# Minibinder variants against a family 19 glycoside hydrolase

The target was a glycoside hydrolase family 19 catalytic domain-containing protein from Pseudomonadota.

Target sequence: MILSPIQIMRIVPRCPDEIAWTAGLNEALREFGIESRLQVAHLLAQLAHESAEFTRLVESLTYTSAERILSVWPSRFWLPSPQQPTCPAGKRDARGFVRAPVLLASYVYAGRNGNGAENTSDGFRFRGRGPIQITGRSNYARCGQALGLPLIEQPDLLTDPDVGARAAAWFWTDRKIGPLADANDIEAVTRKINGGTHGLDDRRRYLQTAMRVLS

Starting binder sequence: RLSEESLEELKDIKDPQLYLKEYVKERKESGDDDEDDSIDDMVYVSNIRFPGHLFTKEDLEKYL

A model of the two together, with the target as the first chain:
Amino acid sequence: MILSPIQIMRIVPRCPDEIAWTAGLNEALREFGIESRLQVAHLLAQLAHESAEFTRLVESLTYTSAERILSVWPSRFWLPSPQQPTCPAGKRDARGFVRAPVLLASYVYAGRNGNGAENTSDGFRFRGRGPIQITGRSNYARCGQALGLPLIEQPDLLTDPDVGARAAAWFWTDRKIGPLADANDIEAVTRKINGGTHGLDDRRRYLQTAMRVLS
Amino acid sequence: RLSEESLEELKDIKDPQLYLKEYVKERKESGDDDEDDSIDDMVYVSNIRFPGHLFTKEDLEKYL
């Protein structure tokens, strides 16, 4: 299947540089053998949701509210209250991480997905990038090996449309998402990508649009 | 894991019971195996957001 820039703009009207993304997606689909209209529609729906229509390619870790930091990572942070007036062992004061994306990512992503300890800053260095949000040192390494690209040394390559599209197609294939899309099982596809069902209604709307446009 | 859009929607909720319902829903839907979301932590977060309300574990359990 070959996508046109007109089709991309109808599915994801906010996409910046639709010519570059269309070219990158077509080469990625060819490289990884993603050919069916149904699989392509599911893939586009997921990328549209994950990247806010290709407008958000790098995870933002700049938080302006300690309450929001706490609400996202309730097991990792603390804020004072009458019930908990002092910070318990194993948690950090959320106020120290407001407007501090390097500190926040380094702490919350330490030791996850092959990242080193907090003092390495791996959590920030290997934060989510690209339309599928490749995250973590191990995933950057695996993706880089599969694409033949130095993603550990040059993580920002994942924000280029050609590399970002290839990374998305690689992830789709590596996680064996294609058969789930062939069954038209958007909930199962979503769980493979997100780990849960967040935004499922939004993903369904994108899928419906993509199926109509690619008909 | 909670997205930026989900967090913005929760931020604007002024009704304590609606906030509780939506926060529990978002935590359940996140599917983040690396985050241990205990009932105690969710009660604590909800009470920080609405300090005069004093949510209990029982309040959260009806949405689990």
């Amino acid at each position: 299947m070959i996508l046109s820039p007109i089709q991309i703009m109808r599915i994801v009207p906010r996409c910046p540089d639709e010519i570059a993304w269309t070219a990158g997606l077509n080469e990625a689909l060819r490289e990884f053998g993603i050919e069916s209209r149904l699989q392509v529609a599911h893939l586009l729906a997921q990328l549209a949701h994950e990247s806010a229509e290709f407008t958000r390619l790098v995870e933002s870790l700049t938080y302006t509210s300690a309450e929001r930091i706490l609400s996202v990572w309730p097991s990792r942070f603390w804020l004072p209250s009458p019930q908990q007036p002092t910070c318990p062992a194993g948690k950090r004061d959320a106020r120290g991480f407001v407007r501090a994306p390097v500190l926040l990512a380094s702490y919350v992503y330490a030791g996850r997905n092959g990242n080193g300890a907090e003092n390495t800053s791996d959590g920030f260095r290997f934060r989510g990038r690209g339309p599928i949000q490749i995250t973590g040192r191990s995933n950057y390494a695996r993706c880089g090996q599969a694409l033949g690209l130095p993603l550990i040394e040059q993580p920002d390559l994942l924000t280029d449309p050609d590399v970002g599209a290839r990374a998305a197609a690689w992830f789709w294939t590596d996680r064996k998402i294609g058969p789930l899309a062939d069954a038209n099982d958007i909930e199962a596809v979503t769980r493979k990508i997100n780990g849960g069902t967040h935004g499922l209604d939004d993903r369904r709307r994108y899928l419906q649009t993509a199926m109509r446009v690619l008909s | 894991r909670l997205s930026e859009e989900s967090l913005e929607e929760l931020k604007d909720i002024k009704d304590p019971q609606l906030y509780l319902k939506e926060y529990v829903k978002e935590r359940k839907e996140s599917g983040d195996d690396d985050e241990d979301d205990s009932i105690d932590d969710m009660v604590y977060v909800s009470n920080i957001r609405f300090p005069g309300h004093l949510f209990t574990k029982e309040d959260l359990e009806k949405y689990l």

All structures and binding effects below were predicted by computation, and none was measured in an experiment.

## Y23F+R27H+Y44M+R49F

The main finding for Y23F+R27H+Y44M+R49F was a weaker predicted interaction than the starting design's. Binder Y23, R27 and Y44 had hydrogen-bonded to the target backbone at S71, V72 and L79, respectively, while R49 lay against target E67. The variant could not be placed reliably, perhaps because both tyrosine hydroxyls and the long arginine at 27 went at once.

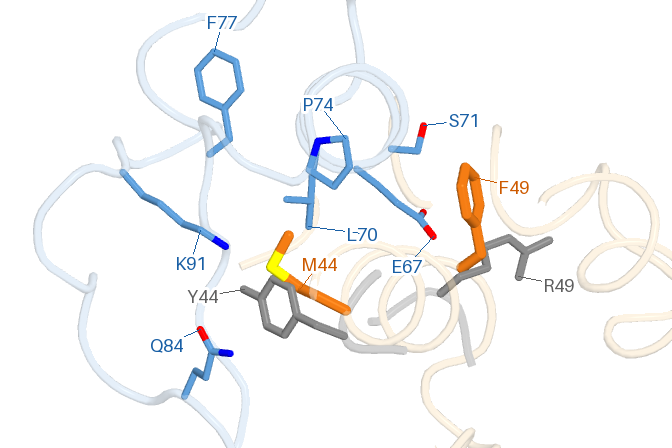
Y44M and R49F overlaid on the earlier pose near target E67, L70 and Q84, with old side chains gray, new ones orange and target residues blue. Only one of the repeated predictions is pictured each time, with dashes for its possible hydrogen bonds; some don't hold up in repeat predictions, and the text doesn't count them.

## R1L+D34E+D36E+I48M

In silico, R1L+D34E+D36E+I48M lowered affinity. Binder D34 had formed a salt bridge with target R112, and I48 had packed against target L70 and L79, whereas R1 and D36 were peripheral. Charge at 34 and hydrophobicity at 48 were retained, so shape may have mattered, but no dependable pose emerged to show it.

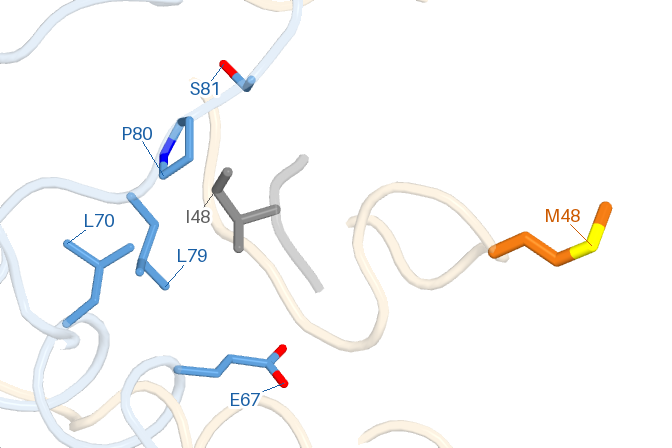
I48M overlaid on the earlier pose near target L70 and L79.

## E4D+E29H+E35S+Y44G

E4D+E29H+E35S+Y44G was evaluated next and was predicted to bind more weakly, in an uncertain position. Binder E4 and E35 had only grazed the target, and E29 had bonded to target T197 through its backbone. Y44G was a plausible culprit, since glycine removes the ring that covered target L70 and Q84 and tends to destabilize helices.

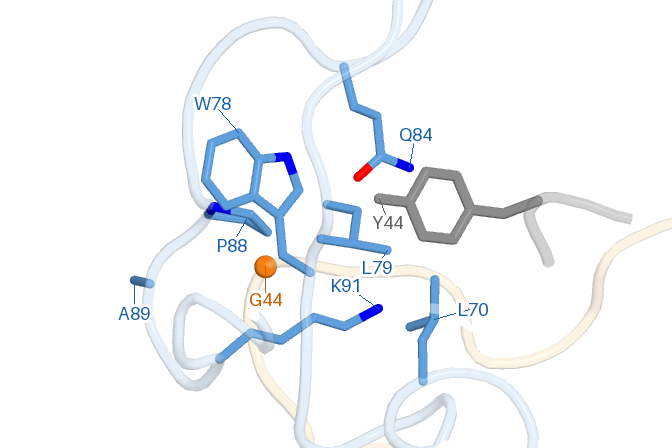
Y44G overlaid on the earlier pose near target L70, L79 and Q84.

## E5D+S30Y+G31H+Y44L

Predicted binding strength for E5D+S30Y+G31H+Y44L was lower than for the start, and its pose was unresolved. E5D shortened the acid paired with target R56, and S30Y and G31H added bulk beside target G195 and G196. Leucine at 44 could not supply tyrosine's hydrogen bond. Any of these may have contributed.

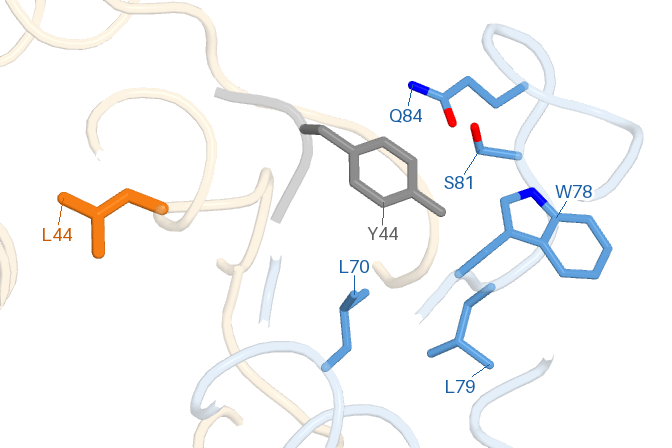
Y44L overlaid on the earlier pose near target L70, L79 and Q84.

## K11E+I48Y

With K11E+I48Y, the binder's modelled grip worsened. Binder K11 had sat near the like-charged target R68, so an acid there looked chemically suitable. Tyrosine may have been too large or polar for I48's place against target L70 and L79, although no trustworthy placement was available to check this.

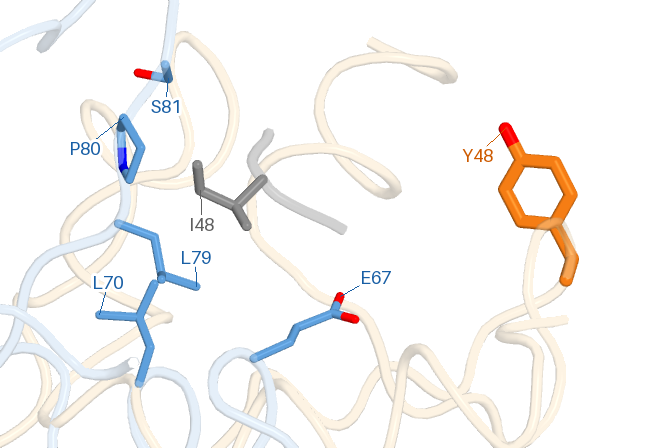
I48Y overlaid on the earlier pose near target E67, L70 and L79.

## K11E+D41N

The predicted affinity of K11E+D41N trailed that of the start. The same charge reversal near target R68 came with loss of the charge that paired binder D41 with target K91. The binding mode was uncertain, and the two effects could not be separated.

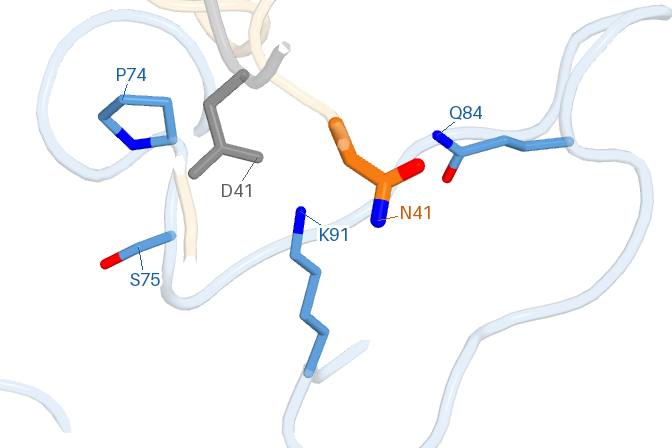
D41N overlaid on the earlier pose near target P74 and K91.

## E26T+S30V

E26T+S30V weakened the predicted interaction and gave no convincing pose. In the binder's second helix, E26 had hydrogen-bonded to target H198, and S30 had brushed target N194 to G196. Both replacements were β-branched and may have suited the helix poorly.

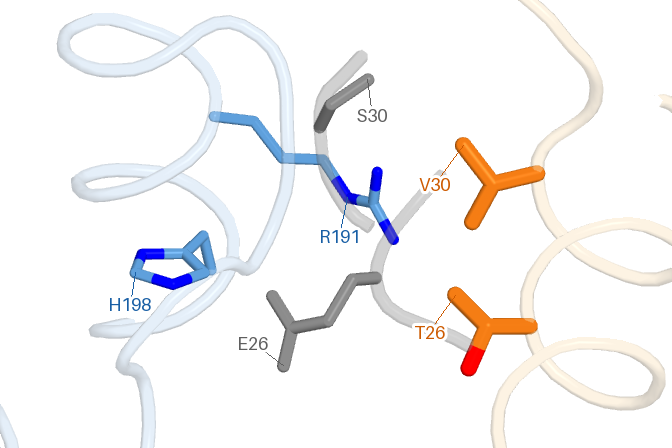
E26T and S30V overlaid on the earlier pose near target R191 and H198.

## E8D+K11E+E26F+R49F

In silico, E8D+K11E+E26F+R49F raised affinity greatly and became the best design so far. Binder D8 kept the salt bridge to target R68, and E11 replaced a likely repulsion with another bridge to it. F26 traded the hydrogen bond to target H198 for packing on target V72, while F49 lay against target E67 and S71. Elsewhere, binder L2, L7 and E29 gained packing, while E5 lost its bridge to target R56 and S6 its bond to H198.

Better charge matching and more nonpolar contact probably helped, but no substitution was isolated, and K11E and R49F had both appeared in poorer variants.

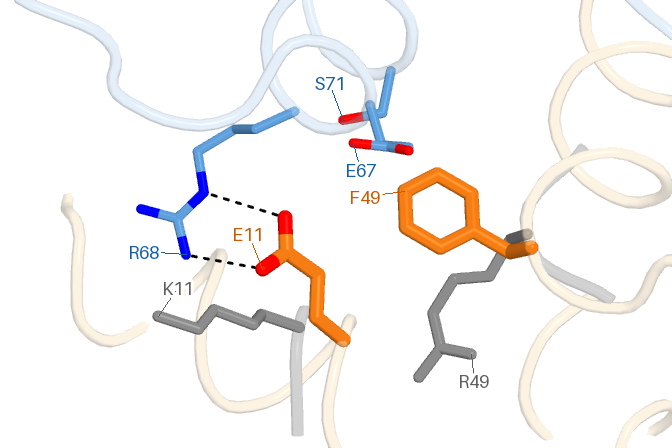
R49F and K11E with target E67, R68 and S71.

## D41N

Evaluated alone on this new background, D41N was predicted to bind more strongly and was carried forward. Binder N41 still packed against target P74, and it met target K91 with a hydrogen bond in place of the salt bridge. Binder R27 gained a bond to the target backbone at S71, while E11 and S30 gained packing on target R68 and H198.

A neutral amide may be cheaper to bury beside proline. The earlier setback with K11E+D41N suggested that any such benefit depended on the surrounding design.

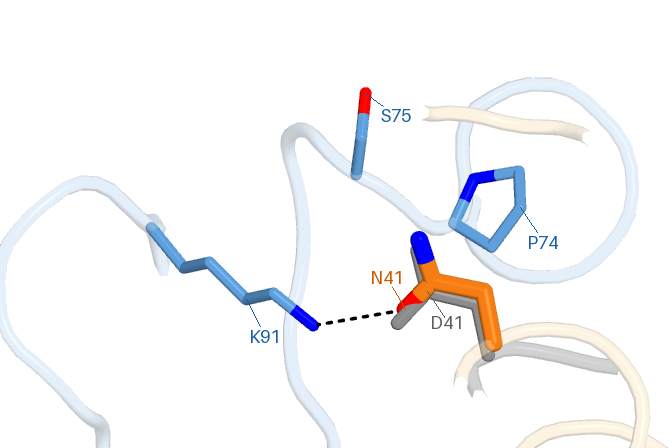
D41N with target P74, S75 and K91.

## E4D+R27H

Computed binding strength for E4D+R27H was far below that of the best design so far. Position 4 was marginal with either acid. Binder R27 had bonded to the target backbone at both S71 and V72, whereas H27 kept only the S71 bond and leaned on target P74. Binder I48 also lost its packing on target L79. Histidine's shorter reach was the likelier cause, and a new bond from binder R1 to target Q133 did not compensate.

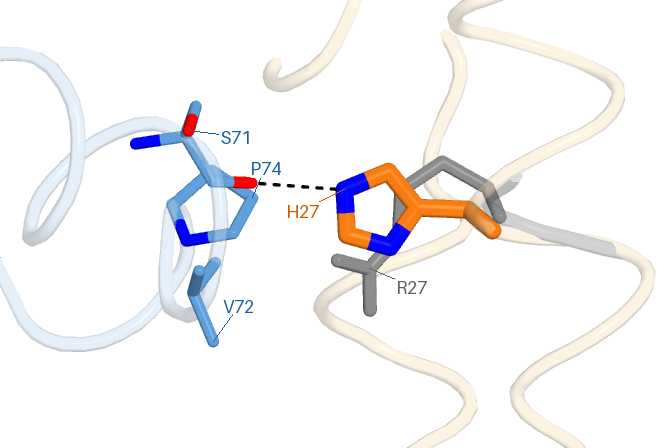
R27H with target S71, V72 and P74.

## V43L+F49H

With V43L+F49H, the predicted grip improved, making this the best design so far. Binder F49 had rested against target E67 and S71, while H49 both packed on E67 and hydrogen-bonded to it, a natural pairing of imidazole and carboxylate. Binder I48 also gained contact with E67. Neither valine nor leucine at 43 made lasting contact with the target.

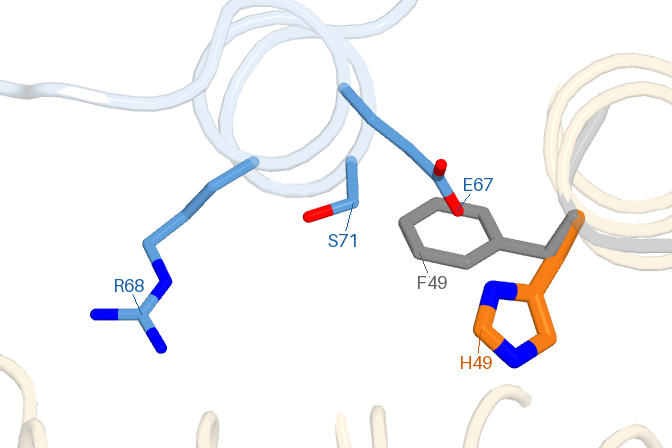
F49H with target E67, R68 and S71.

## H49F

The predicted affinity of H49F roughly equalled that of the best design so far, so H49 stayed. Phenylalanine gave up the hydrogen bond to target E67 and regained packing on target S71. Because this reversion kept L43, the preceding gain probably owed more to V43L. The contacts did not explain that, though leucine's greater helix propensity might.

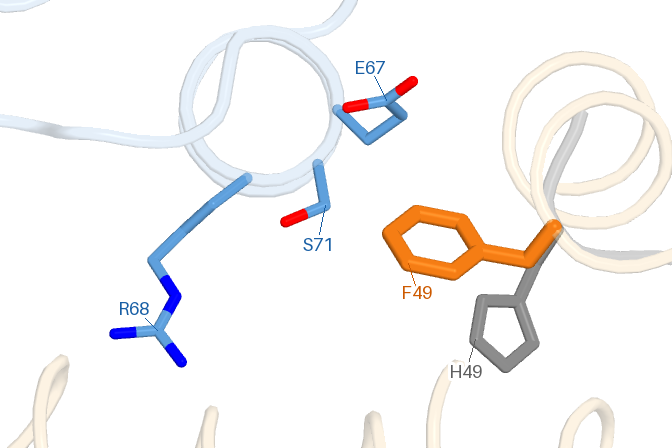
H49F with target E67, R68 and S71.

## E5D+F26M+Y44N+V45A

E5D+F26M+Y44N+V45A sharply weakened the predicted interaction and left the binder without a well-defined position. Binder E5 was by then barely engaged, but F26 had been packing on target H198, Y44 on target L70 and Q84, and V45 on target L70, S71 and P74. Losing both rings and trimming the valine probably removed too much complementary surface.

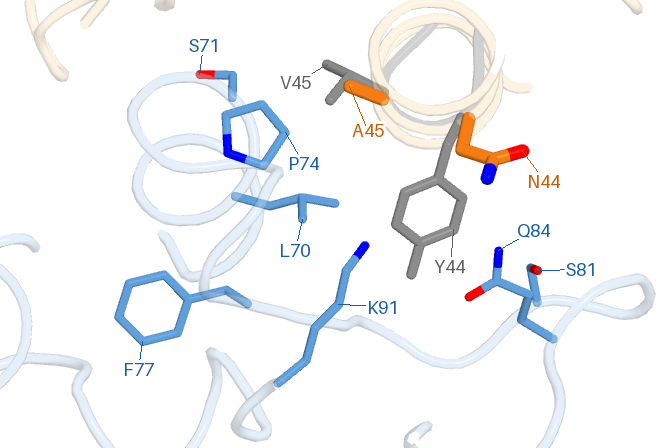
Y44N and V45A overlaid on the earlier pose near target L70, P74 and Q84.

## R1S+D8S+E11D+E29D

In silico, R1S+D8S+E11D+E29D reduced affinity. Binder S8 lost the salt bridge to target R68, although D11 kept its own, and N41 no longer bonded to target K91. S1 swapped packing on target N194 for a backbone hydrogen bond, and D29 added a bond to target T197. These additions apparently did not offset the losses.

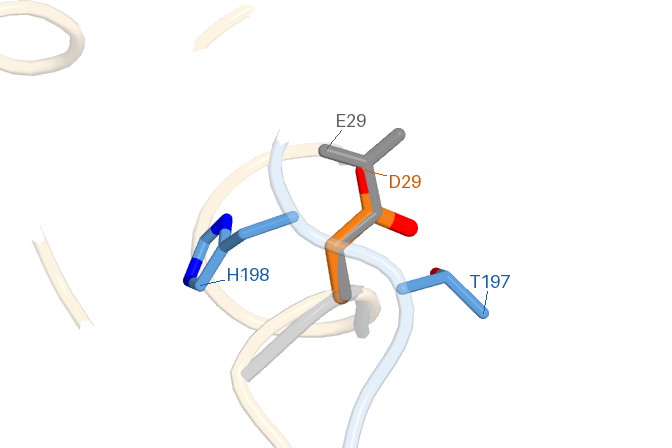
E29D with target T197 and H198.

## G31S

G31S, evaluated alone, was predicted to bind far more weakly. Binder G31, just past the second helix, had only skimmed target G195 and G196, and serine skimmed only G195. However, binder F26 and S30 lost their contacts with target H198, and R27 its bond to target S71. Glycine may have allowed a turn or a close approach that kept this helix seated.

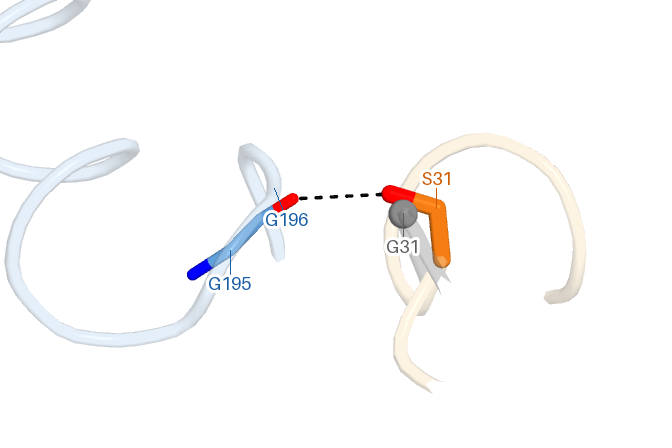
G31S with target G195 and G196.

## The best design overall

The best design came from the V43L+F49H variant. Relative to the start, it carried E8D+K11E+E26F+D41N+V43L+R49H and was predicted to bind far better, with a confidently modelled interface.

Final binder sequence: RLSEESLDELEDIKDPQLYLKEYVKFRKESGDDDEDDSIDNMLYVSNIHFPGHLFTKEDLEKYL

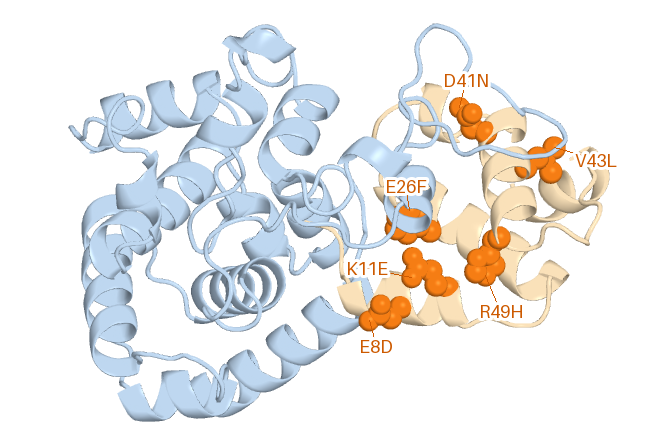
The whole final complex, with the target pale blue, the binder pale orange and side chains that differ from the start as orange spheres.

## What the target wants

The predictions favored acids at binder positions 8 and 11, flanking target R68, and hydrogen bonds from binder Y23 and R27 to the target backbone at S71 and V72. Binder F26, E29 and S30 engaged target T197 or H198, apparently supported by glycine at 31. In the third helix, Y44, V45 and I48 covered the largely nonpolar patch of target L70, P74 and L79. Neutral asparagine suited position 41 once the interface had improved, either histidine or phenylalanine served at 49, and leucine seemed preferable at 43.

The clearest thing to avoid was replacing G31, where even serine was costly in the model. The predictions also argued against shortening R27, removing the acid at 8, or altering Y44, V45 or I48, although those substitutions were only tested alongside others.